Researcher: An arginine on a target helix meets both antibody chains at this site. The target is a helix-turn-helix domain-containing protein from Rhizobiaceae, possibly just one domain of it, and the binder is an antibody Fv.

Target: MTFTLVSMKTLAEHMSETKTRDQALADKVECDRSMITKIRLGQATPSLPLAVRISRQTGVPIESLIPVREGAPQ

Starting design: VH: EVQLVESGGGLVQPDGSLRLSCAVSGYSIDGLYVWNWIRQTPGKGLEWVASVLNDRLKFYNPSVKGRITISRDGSKNTFYLQMNSLRAEDTAVYYCAKEKITDTDSRIDVWGQGTLVTVSS VL: DIQLTQSPSSLSASVGDRVTITCRASKSVTDGSYNLLNWYQQKPGRAPKLLIYAASTLQSGVPSRFSGSGSGTHFTLTISSLQPEDFATYYCQQSEGISVTFGQGTKVEIK

Backbone model:
Amino acid sequence: MTFTLVSMKTLAEHMSETKTRDQALADKVECDRSMITKIRLGQATPSLPLAVRISRQTGVPIESLIPVREGAPQ
Amino acid sequence: EVQLVESGGGLVQPDGSLRLSCAVSGYSIDGLYVWNWIRQTPGKGLEWVASVLNDRLKFYNPSVKGRITISRDGSKNTFYLQMNSLRAEDTAVYYCAKEKITDTDSRIDVWGQGTLVTVSS
Amino acid sequence: DIQLTQSPSSLSASVGDRVTITCRASKSVTDGSYNLLNWYQQKPGRAPKLLIYAASTLQSGVPSRFSGSGSGTHFTLTISSLQPEDFATYYCQQSEGISVTFGQGTKVEIK
Repeated sequence: MTFTLVSMKTLAEHMSETKTRDQALADKVECDRSMITKIRLGQATPSLPLAVRISRQTGVPIESLIPVREGAPQ
Repeated sequence: EVQLVESGGGLVQPDGSLRLSCAVSGYSIDGLYVWNWIRQTPGKGLEWVASVLNDRLKFYNPSVKGRITISRDGSKNTFYLQMNSLRAEDTAVYYCAKEKITDTDSRIDVWGQGTLVTVSS
Repeated sequence: DIQLTQSPSSLSASVGDRVTITCRASKSVTDGSYNLLNWYQQKPGRAPKLLIYAASTLQSGVPSRFSGSGSGTHFTLTISSLQPEDFATYYCQQSEGISVTFGQGTKVEIK
């Protein structure tokens, strides 16, 4: 049995640990399920209000939800 | 009671550099707010330039192409815009502005008075 | 980026007139039931001032003759009875994207 302590929480890690489905989170934060899927996979950047809703629901830091690169337009 | 005051504007030569400062009073810049630089010209209207949410989240308009750096200094309750390789099209009034974020909205609720940057030969 | 197009670009109106300004977004700025669209007023030589946020919520201290409506890609700002202090330029702004964008502005002039 191996215990792994994760010092940085991502949305993907949180949802895996809690066995939360994309639709269940989407319902709680009032957005489309496909948007949750894209955010979890790093394929879309949420609006700042949506990032706040997800962060409040999951405890995942806003910084983990907005993967911004230096000089990127997003 | 929140006030933002820009400084550091003025006349600068093409390809020169300039640093703008925004002094914030009435609120700590370390809170959950987005601190913005927005510029305005008669030809292009209001154009967002850069934002900082915290030390790790900084956002830039693609039009400034790595010539611009936003930063903040919590000890002085001030945030900055470093502008390099300045061009005539950078001539504008530059506003600093506070953006409030909630779980339902995001709005720019406080603006500074603006500082003029003129790029000329 | 989400492009915002205002209509009209300018208008002339008299005190007491009802004025309606529209803002059309190139893609939806609605996030669930939340409309991430704001309206600002700007007078010459002054900074913009927030009037309405979340499409329809009046900012504190803004007179009730200002109202906003819309969702998705189509939004309106209405001034129910234009006052002398309302002659200004009006901008919409979206906060759905991380990249903030503004409409081109609508100038409301006396006449």

Modeller: That arginine is R53, flanked by VH D103, VL D31 and VL Y34. Nearby, L48, P49 and I66 offer nonpolar surface. Every structure and binding change here is a computational prediction rather than an observation. Numbering is sequential along each chain, and residues without VH or VL belong to the target. Each round is compared with the baseline, the best design so far.

Researcher: VH D105, in CDR-H3, only grazes P49. Does VH D105E show enhanced predicted affinity over the baseline?

Modeller: No, diminished. The glutamate still just grazes P49, so the contacts don't explain the loss.

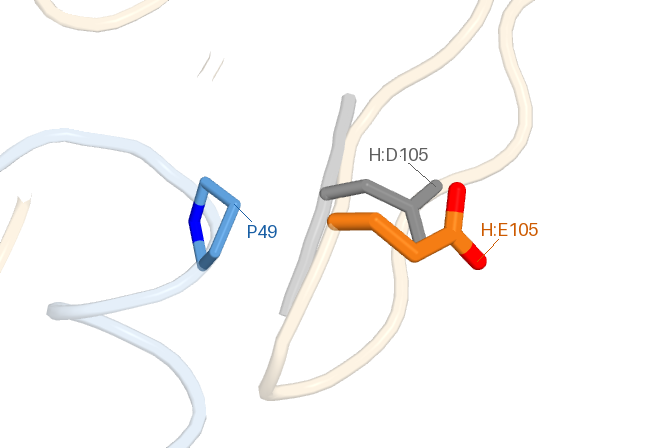
VH D105E beside P49, with the old side chain gray, the new one orange and target residues blue. Only one of the repeated predictions is pictured each time, with dashes for its possible hydrogen bonds; a bond that most other predictions lack is treated as absent in the text.

Researcher: VH L57, in CDR-H2, rests against E63 and I66. Compare VH L57T with the baseline: which is predicted to bind more tightly?

Modeller: The baseline, by a wide margin. The variant has no reliable pose. Threonine is shorter and more polar, so it probably cannot cover I66 as leucine does.

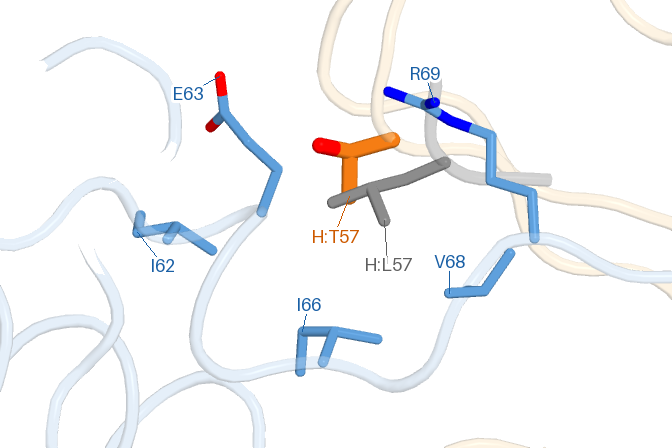
VH L57T with I62, E63, I66, V68 and R69.

Researcher: Would VH L57A, replacing that same leucine against E63 and I66, strengthen the modelled grip?

Modeller: No, it weakens it. Alanine only brushes E63 and R69. Both replacements suggest a need for nonpolar reach, and threonine's branching or hydroxyl may add a further penalty.

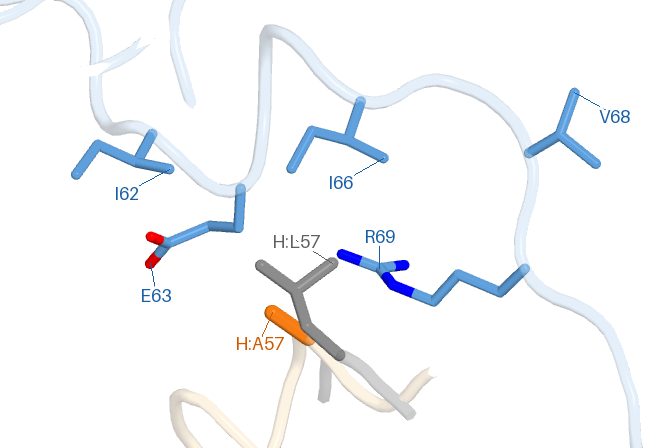
VH L57A with I62, E63, I66, V68 and R69.

Researcher: VL L36, in CDR-L1, sits against P49. Does VL L36F enhance predicted affinity?

Modeller: No, it falls sharply, and the complex cannot be placed with confidence. Aromatic rings often stack well on proline, but there may be too little room here.

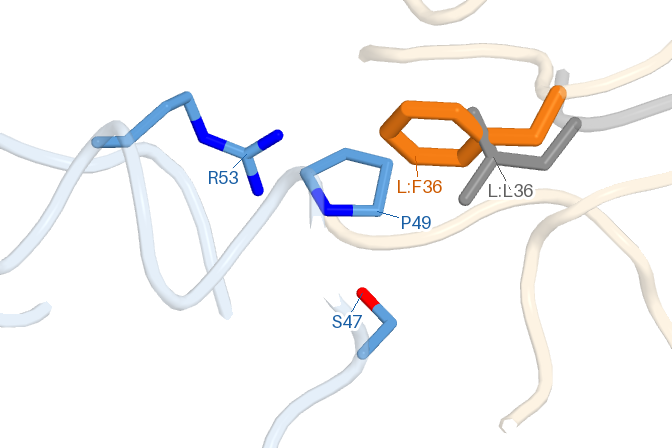
VL L36F near S47, P49 and R53.

Researcher: VL L36V puts a smaller side chain in place of that leucine on P49. Which binds more tightly in the model, variant or baseline?

Modeller: The baseline does. Again the pose is uncertain. Valine may fall short where phenylalanine crowds, which would make fit more important than hydrophobicity alone.

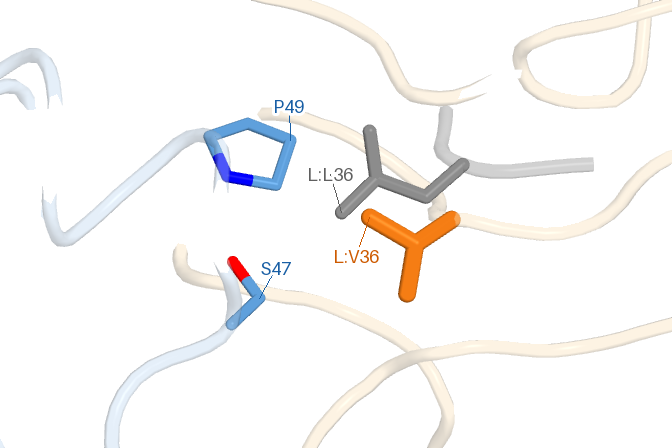
VL L36V near S47 and P49.

Researcher: VH F59 lies against I66 and V68, while VH T102 skims P49 and V52. Would VH F59M/T102M strengthen the predicted grip?

Modeller: No, it stays roughly where it was. VH M59 finds no lasting contact, VH M102 skims P49, and VH L57 loses its packing on E63. The phenylalanine may be dispensable, though one change could be masking the other.

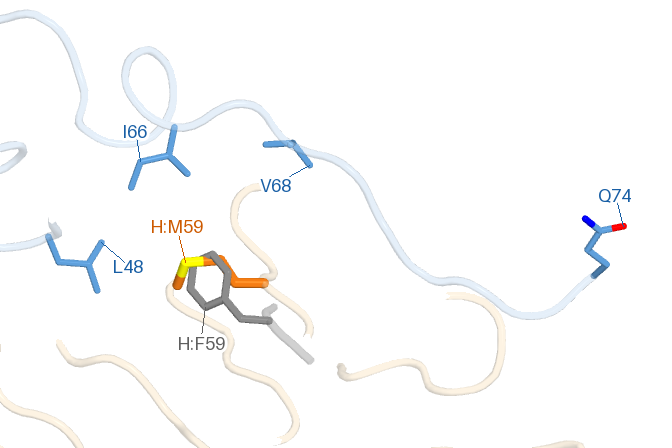
VH F59M with L48, I66, V68 and Q74.

Researcher: VH I101, in CDR-H3, nestles against L48 and P49. Does VH I101S show enhanced computed affinity?

Modeller: No, greatly diminished, with no dependable pose. A small polar serine would probably leave this hydrophobic patch poorly covered.

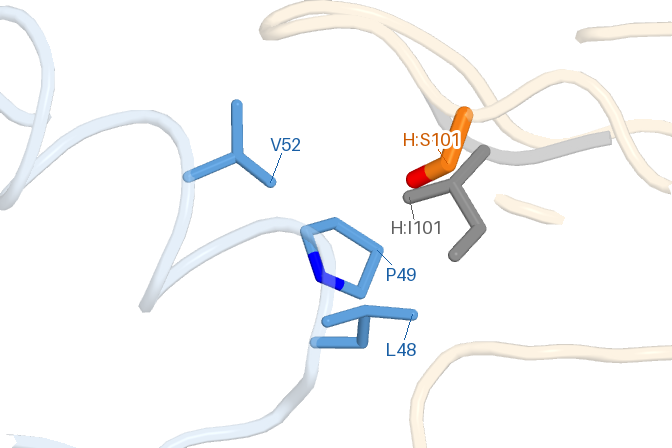
VH I101S beside L48, P49 and V52.

Researcher: VL D31, in CDR-L1, hydrogen-bonds to S47 and forms a salt bridge with R53. Which is predicted to bind more tightly, VL D31E or the baseline?

Modeller: The variant, which becomes the baseline. Glutamate keeps both interactions and adds packing on L50, although VL L36 eases away from P49. The extra methylene probably supplies nonpolar contact while the carboxylate still reaches its partners.

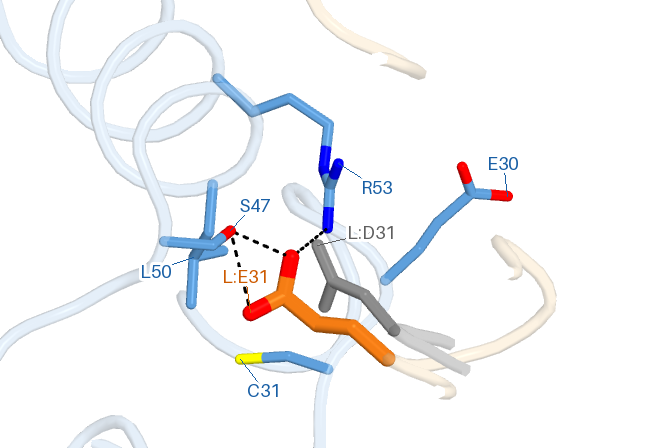
VL D31E with E30, C31, S47, L50 and R53.

Researcher: In this baseline, VH F59 rests on I66, and VH Y60 on E70 and G71. Would VH F59I/Y60G strengthen the modelled grip?

Modeller: No, it is about unchanged. Both new residues brush R69 and E70, the isoleucine also grazes I66, and VH L57 no longer packs on E63. Losing both rings without a clear cost suggests that this edge contributes little.

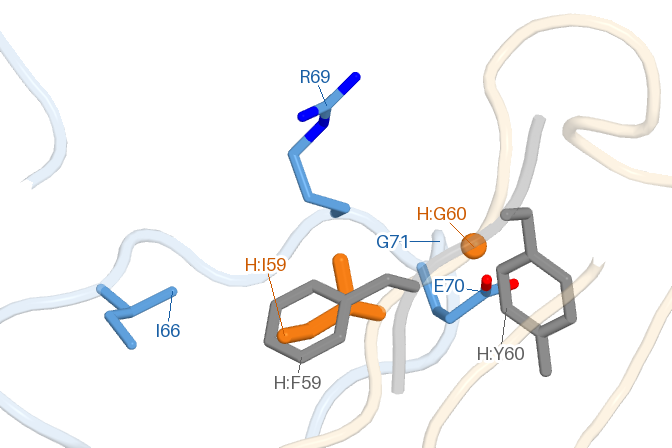
VH F59I/Y60G with I66, R69, E70 and G71.

Researcher: VL L36 now touches S47 and P49 only lightly. Does VL L36Y enhance predicted affinity?

Modeller: No, it drops steeply, and no pose is trustworthy. As with phenylalanine, the ring is probably too bulky. Even a lightly touching residue can have little room for substitution.

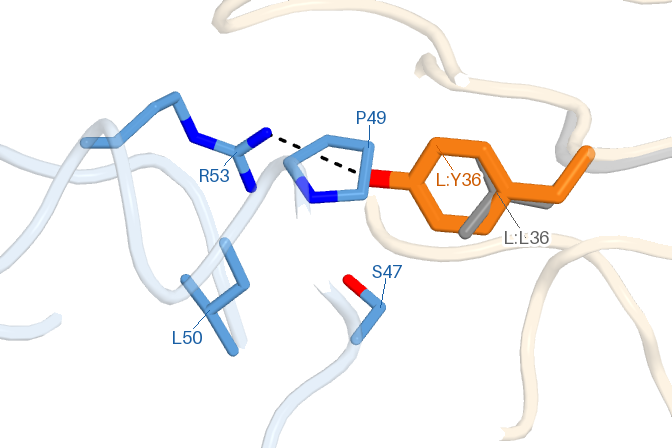
VL L36Y near S47, P49, L50 and R53.

Researcher: VH K58, in CDR-H2, just reaches R69. Between VH K58I and the baseline, which binds more tightly in the model?

Modeller: Neither; they look equivalent, so the baseline stays. Isoleucine grazes E70 instead. This position seems too peripheral for its charge to matter much.

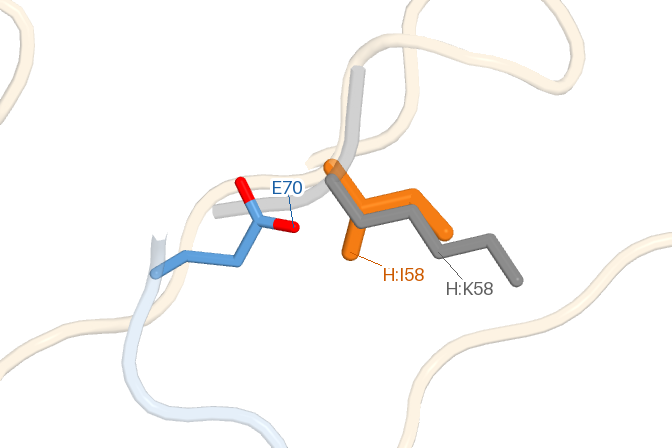
VH K58I beside E70.

Researcher: VH L32, in CDR-H1, brushes V52 and I62, and VL G32, in CDR-L1, brushes E30. Would VH L32I together with VL G32K strengthen the predicted grip?

Modeller: No, it weakens it. The lysine lies against E30 and C31 without a salt bridge, while the isoleucine holds no stable contact. Lost nonpolar contact or lost glycine flexibility could be responsible; the pair doesn't tell us which.

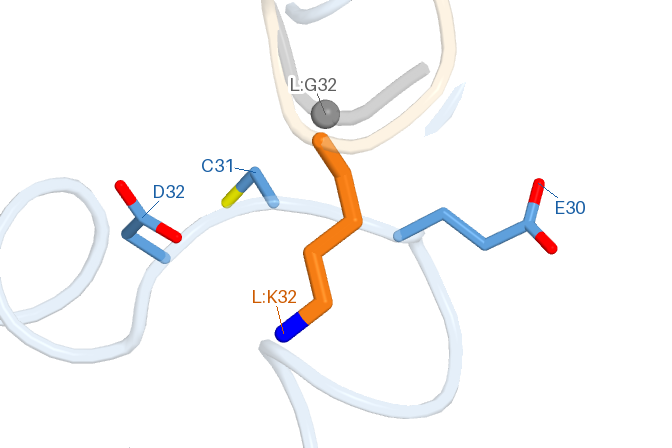
VL G32K with the target's E30, C31 and D32.

Researcher: VL E31 engages S47, L50 and R53, while VL E96, in CDR-L3, skims S47. Does VL E31D/E96P show enhanced computed affinity?

Modeller: No, diminished. Aspartate keeps those partners and adds hydrogen bonds involving backbone with L50 and R53. Proline skims P46 and S47, and VL I98 loses its packing on L48. The result fits the earlier preference for glutamate, though proline may also disturb its loop. Extra hydrogen bonds don't guarantee a gain.

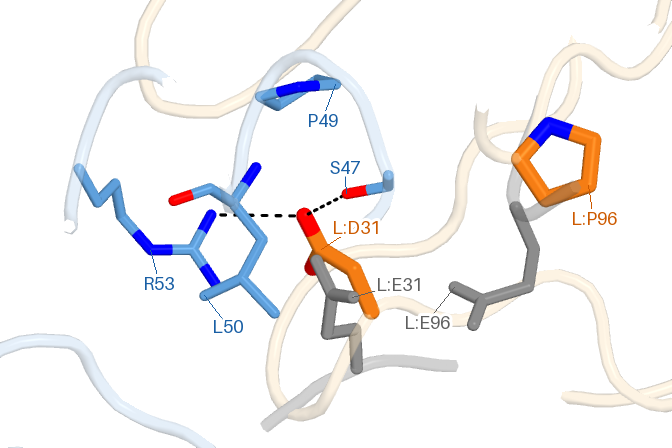
VL E31D/E96P with S47, P49, L50 and R53.

Researcher: VH D103, in CDR-H3, leans on R53, hydrogen-bonds to it through backbone and forms a salt bridge with R56. VL E96 still skims S47. Which is predicted to bind more tightly, VH D103E with VL E96K, or the baseline?

Modeller: The variant, and both changes carry forward. VH E103 keeps those interactions and also packs against R56, while VL K96 merely skims S47. The longer acid may fit better along the arginines, but neither change can be credited alone.

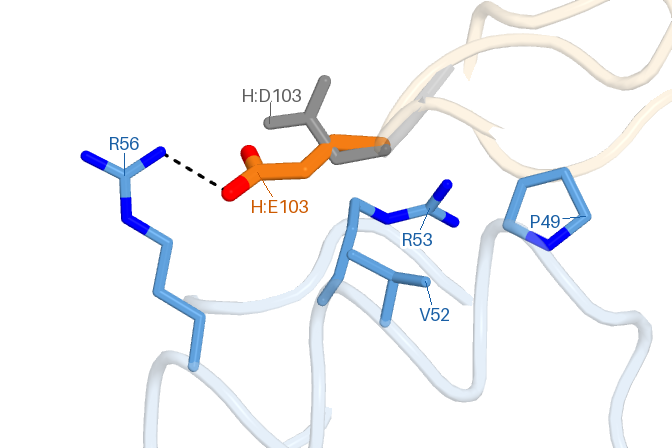
VH D103E with P49, V52, R53 and R56.

Researcher: VL T101, in CDR-L3, has no persistent target contact. Would VL T101S strengthen the modelled grip?

Modeller: No, it stays about level. Serine makes no lasting contact either, so the lost methyl group seems unimportant.

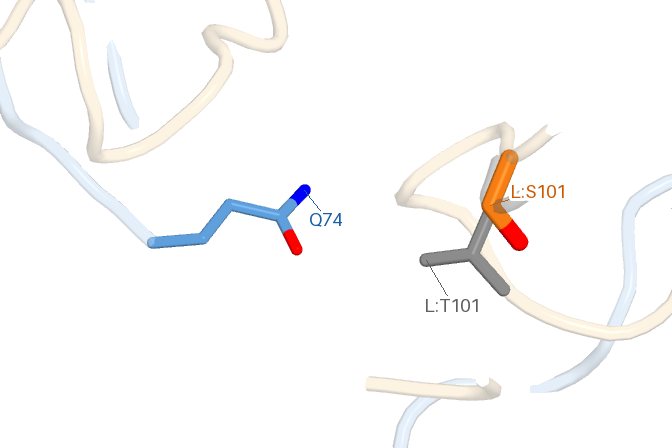
VL T101S with Q74.

Researcher: VL G97, in the same loop, also lacks a stable target contact. Does VL G97S enhance predicted affinity?

Modeller: Yes, and it joins the baseline. Serine itself stays off the target, but VH L32 now packs against I62. The effect is presumably indirect: serine restricts the backbone more than glycine and may steady the loop beside VL I98, which sits on T45, L48 and I66.

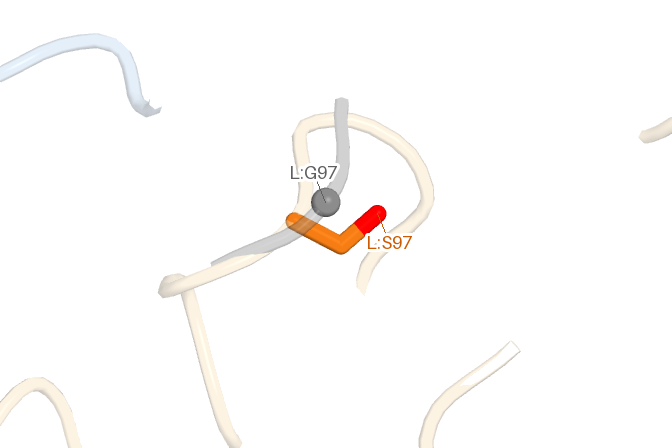
VL G97S, with no target residue close enough to draw.

Researcher: VL V100, also in CDR-L3, makes no sustained contact with the target. Which binds more tightly in the model, VL V100L or the baseline?

Modeller: Neither; they look alike. Leucine also stays clear, and VH L32 loses its packing on I62. That contact alone therefore seems unlikely to explain the previous gain.

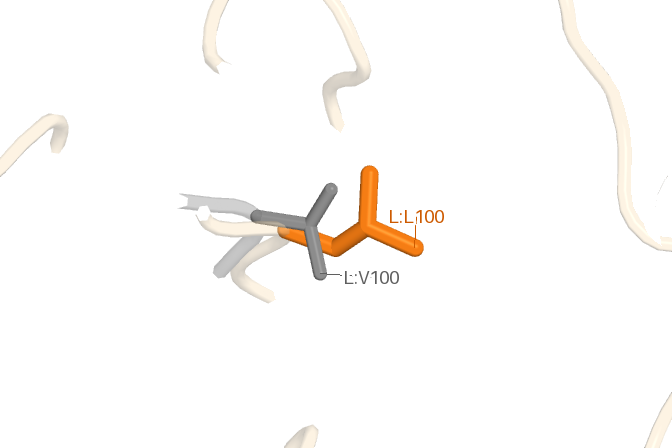
VL V100L, with no target residue close enough to draw.

Researcher: VL I98 sits on T45, L48 and I66, and VL V100 remains off the target. Would VL I98P/V100L strengthen the predicted grip?

Modeller: No, it stays roughly where it was. Proline keeps T45 and L48 but gives up I66, and VL L100 still makes no steady contact. VH F59 gains L48, while VH L32 loses its packing on I62 and VH L57 on E63. Since VL V100L alone looks neutral, proline appears tolerated, perhaps because its ring covers part of the same patch.

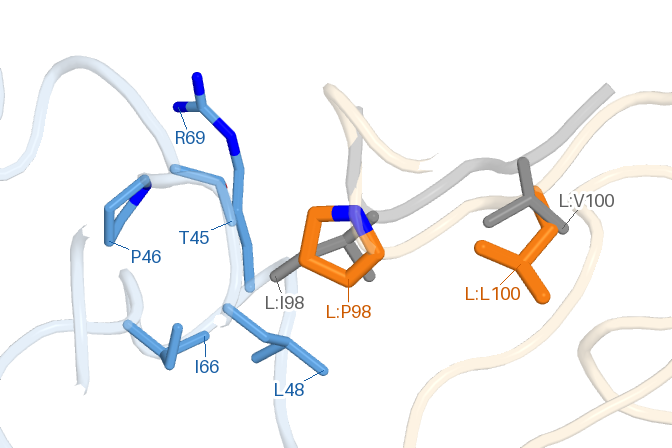
VL I98P/V100L with T45, P46, L48, I66 and R69.

Researcher: Which design comes out best overall?

Modeller: The one carrying VH D103E and VL D31E/E96K/G97S. It is predicted to bind far better than the start, with moderate confidence in the modelled interface.

Its sequence is: VH: EVQLVESGGGLVQPDGSLRLSCAVSGYSIDGLYVWNWIRQTPGKGLEWVASVLNDRLKFYNPSVKGRITISRDGSKNTFYLQMNSLRAEDTAVYYCAKEKITETDSRIDVWGQGTLVTVSS VL: DIQLTQSPSSLSASVGDRVTITCRASKSVTEGSYNLLNWYQQKPGRAPKLLIYAASTLQSGVPSRFSGSGSGTHFTLTISSLQPEDFATYYCQQSKSISVTFGQGTKVEIK

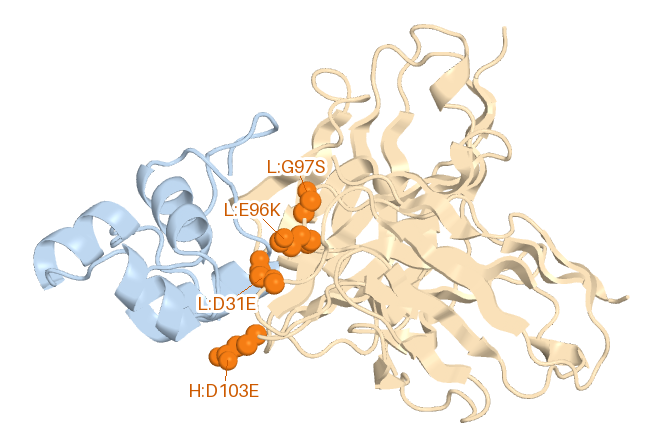
The whole final complex, with the target pale blue, the binder pale orange and side chains that differ from the start as orange spheres.

Researcher: What does this target want from a binder?

Modeller: The predictions favor acids at its arginines and well-fitted aliphatic side chains on its nonpolar surface. Glutamate at VL 31 pairs with R53 while reaching S47 and L50. Glutamate at VH 103 spans R53 and R56, although its benefit is seen only together with VL E96K. Lengthening an acid is no general rule, as VH D105E shows.

The nonpolar positions most sensitive to change are VH I101 on L48 and P49, VH L57 on I66, and VL L36 beside P49. VL I98 also covers nonpolar surface but seems more adaptable, and serine is favored over glycine next to it at VL 97. The hydrogen bonds from VH N54 to E63 and VL Y34 to E30 persist, as does VH S106 against P49, though none is varied here.

The predictions argue against short or polar replacements at VH 57, serine at VH 101, and either aromatic rings or the smaller valine at VL 36. The changes tried at VH 58 to 60 and at VL 100 and 101 make little computed difference.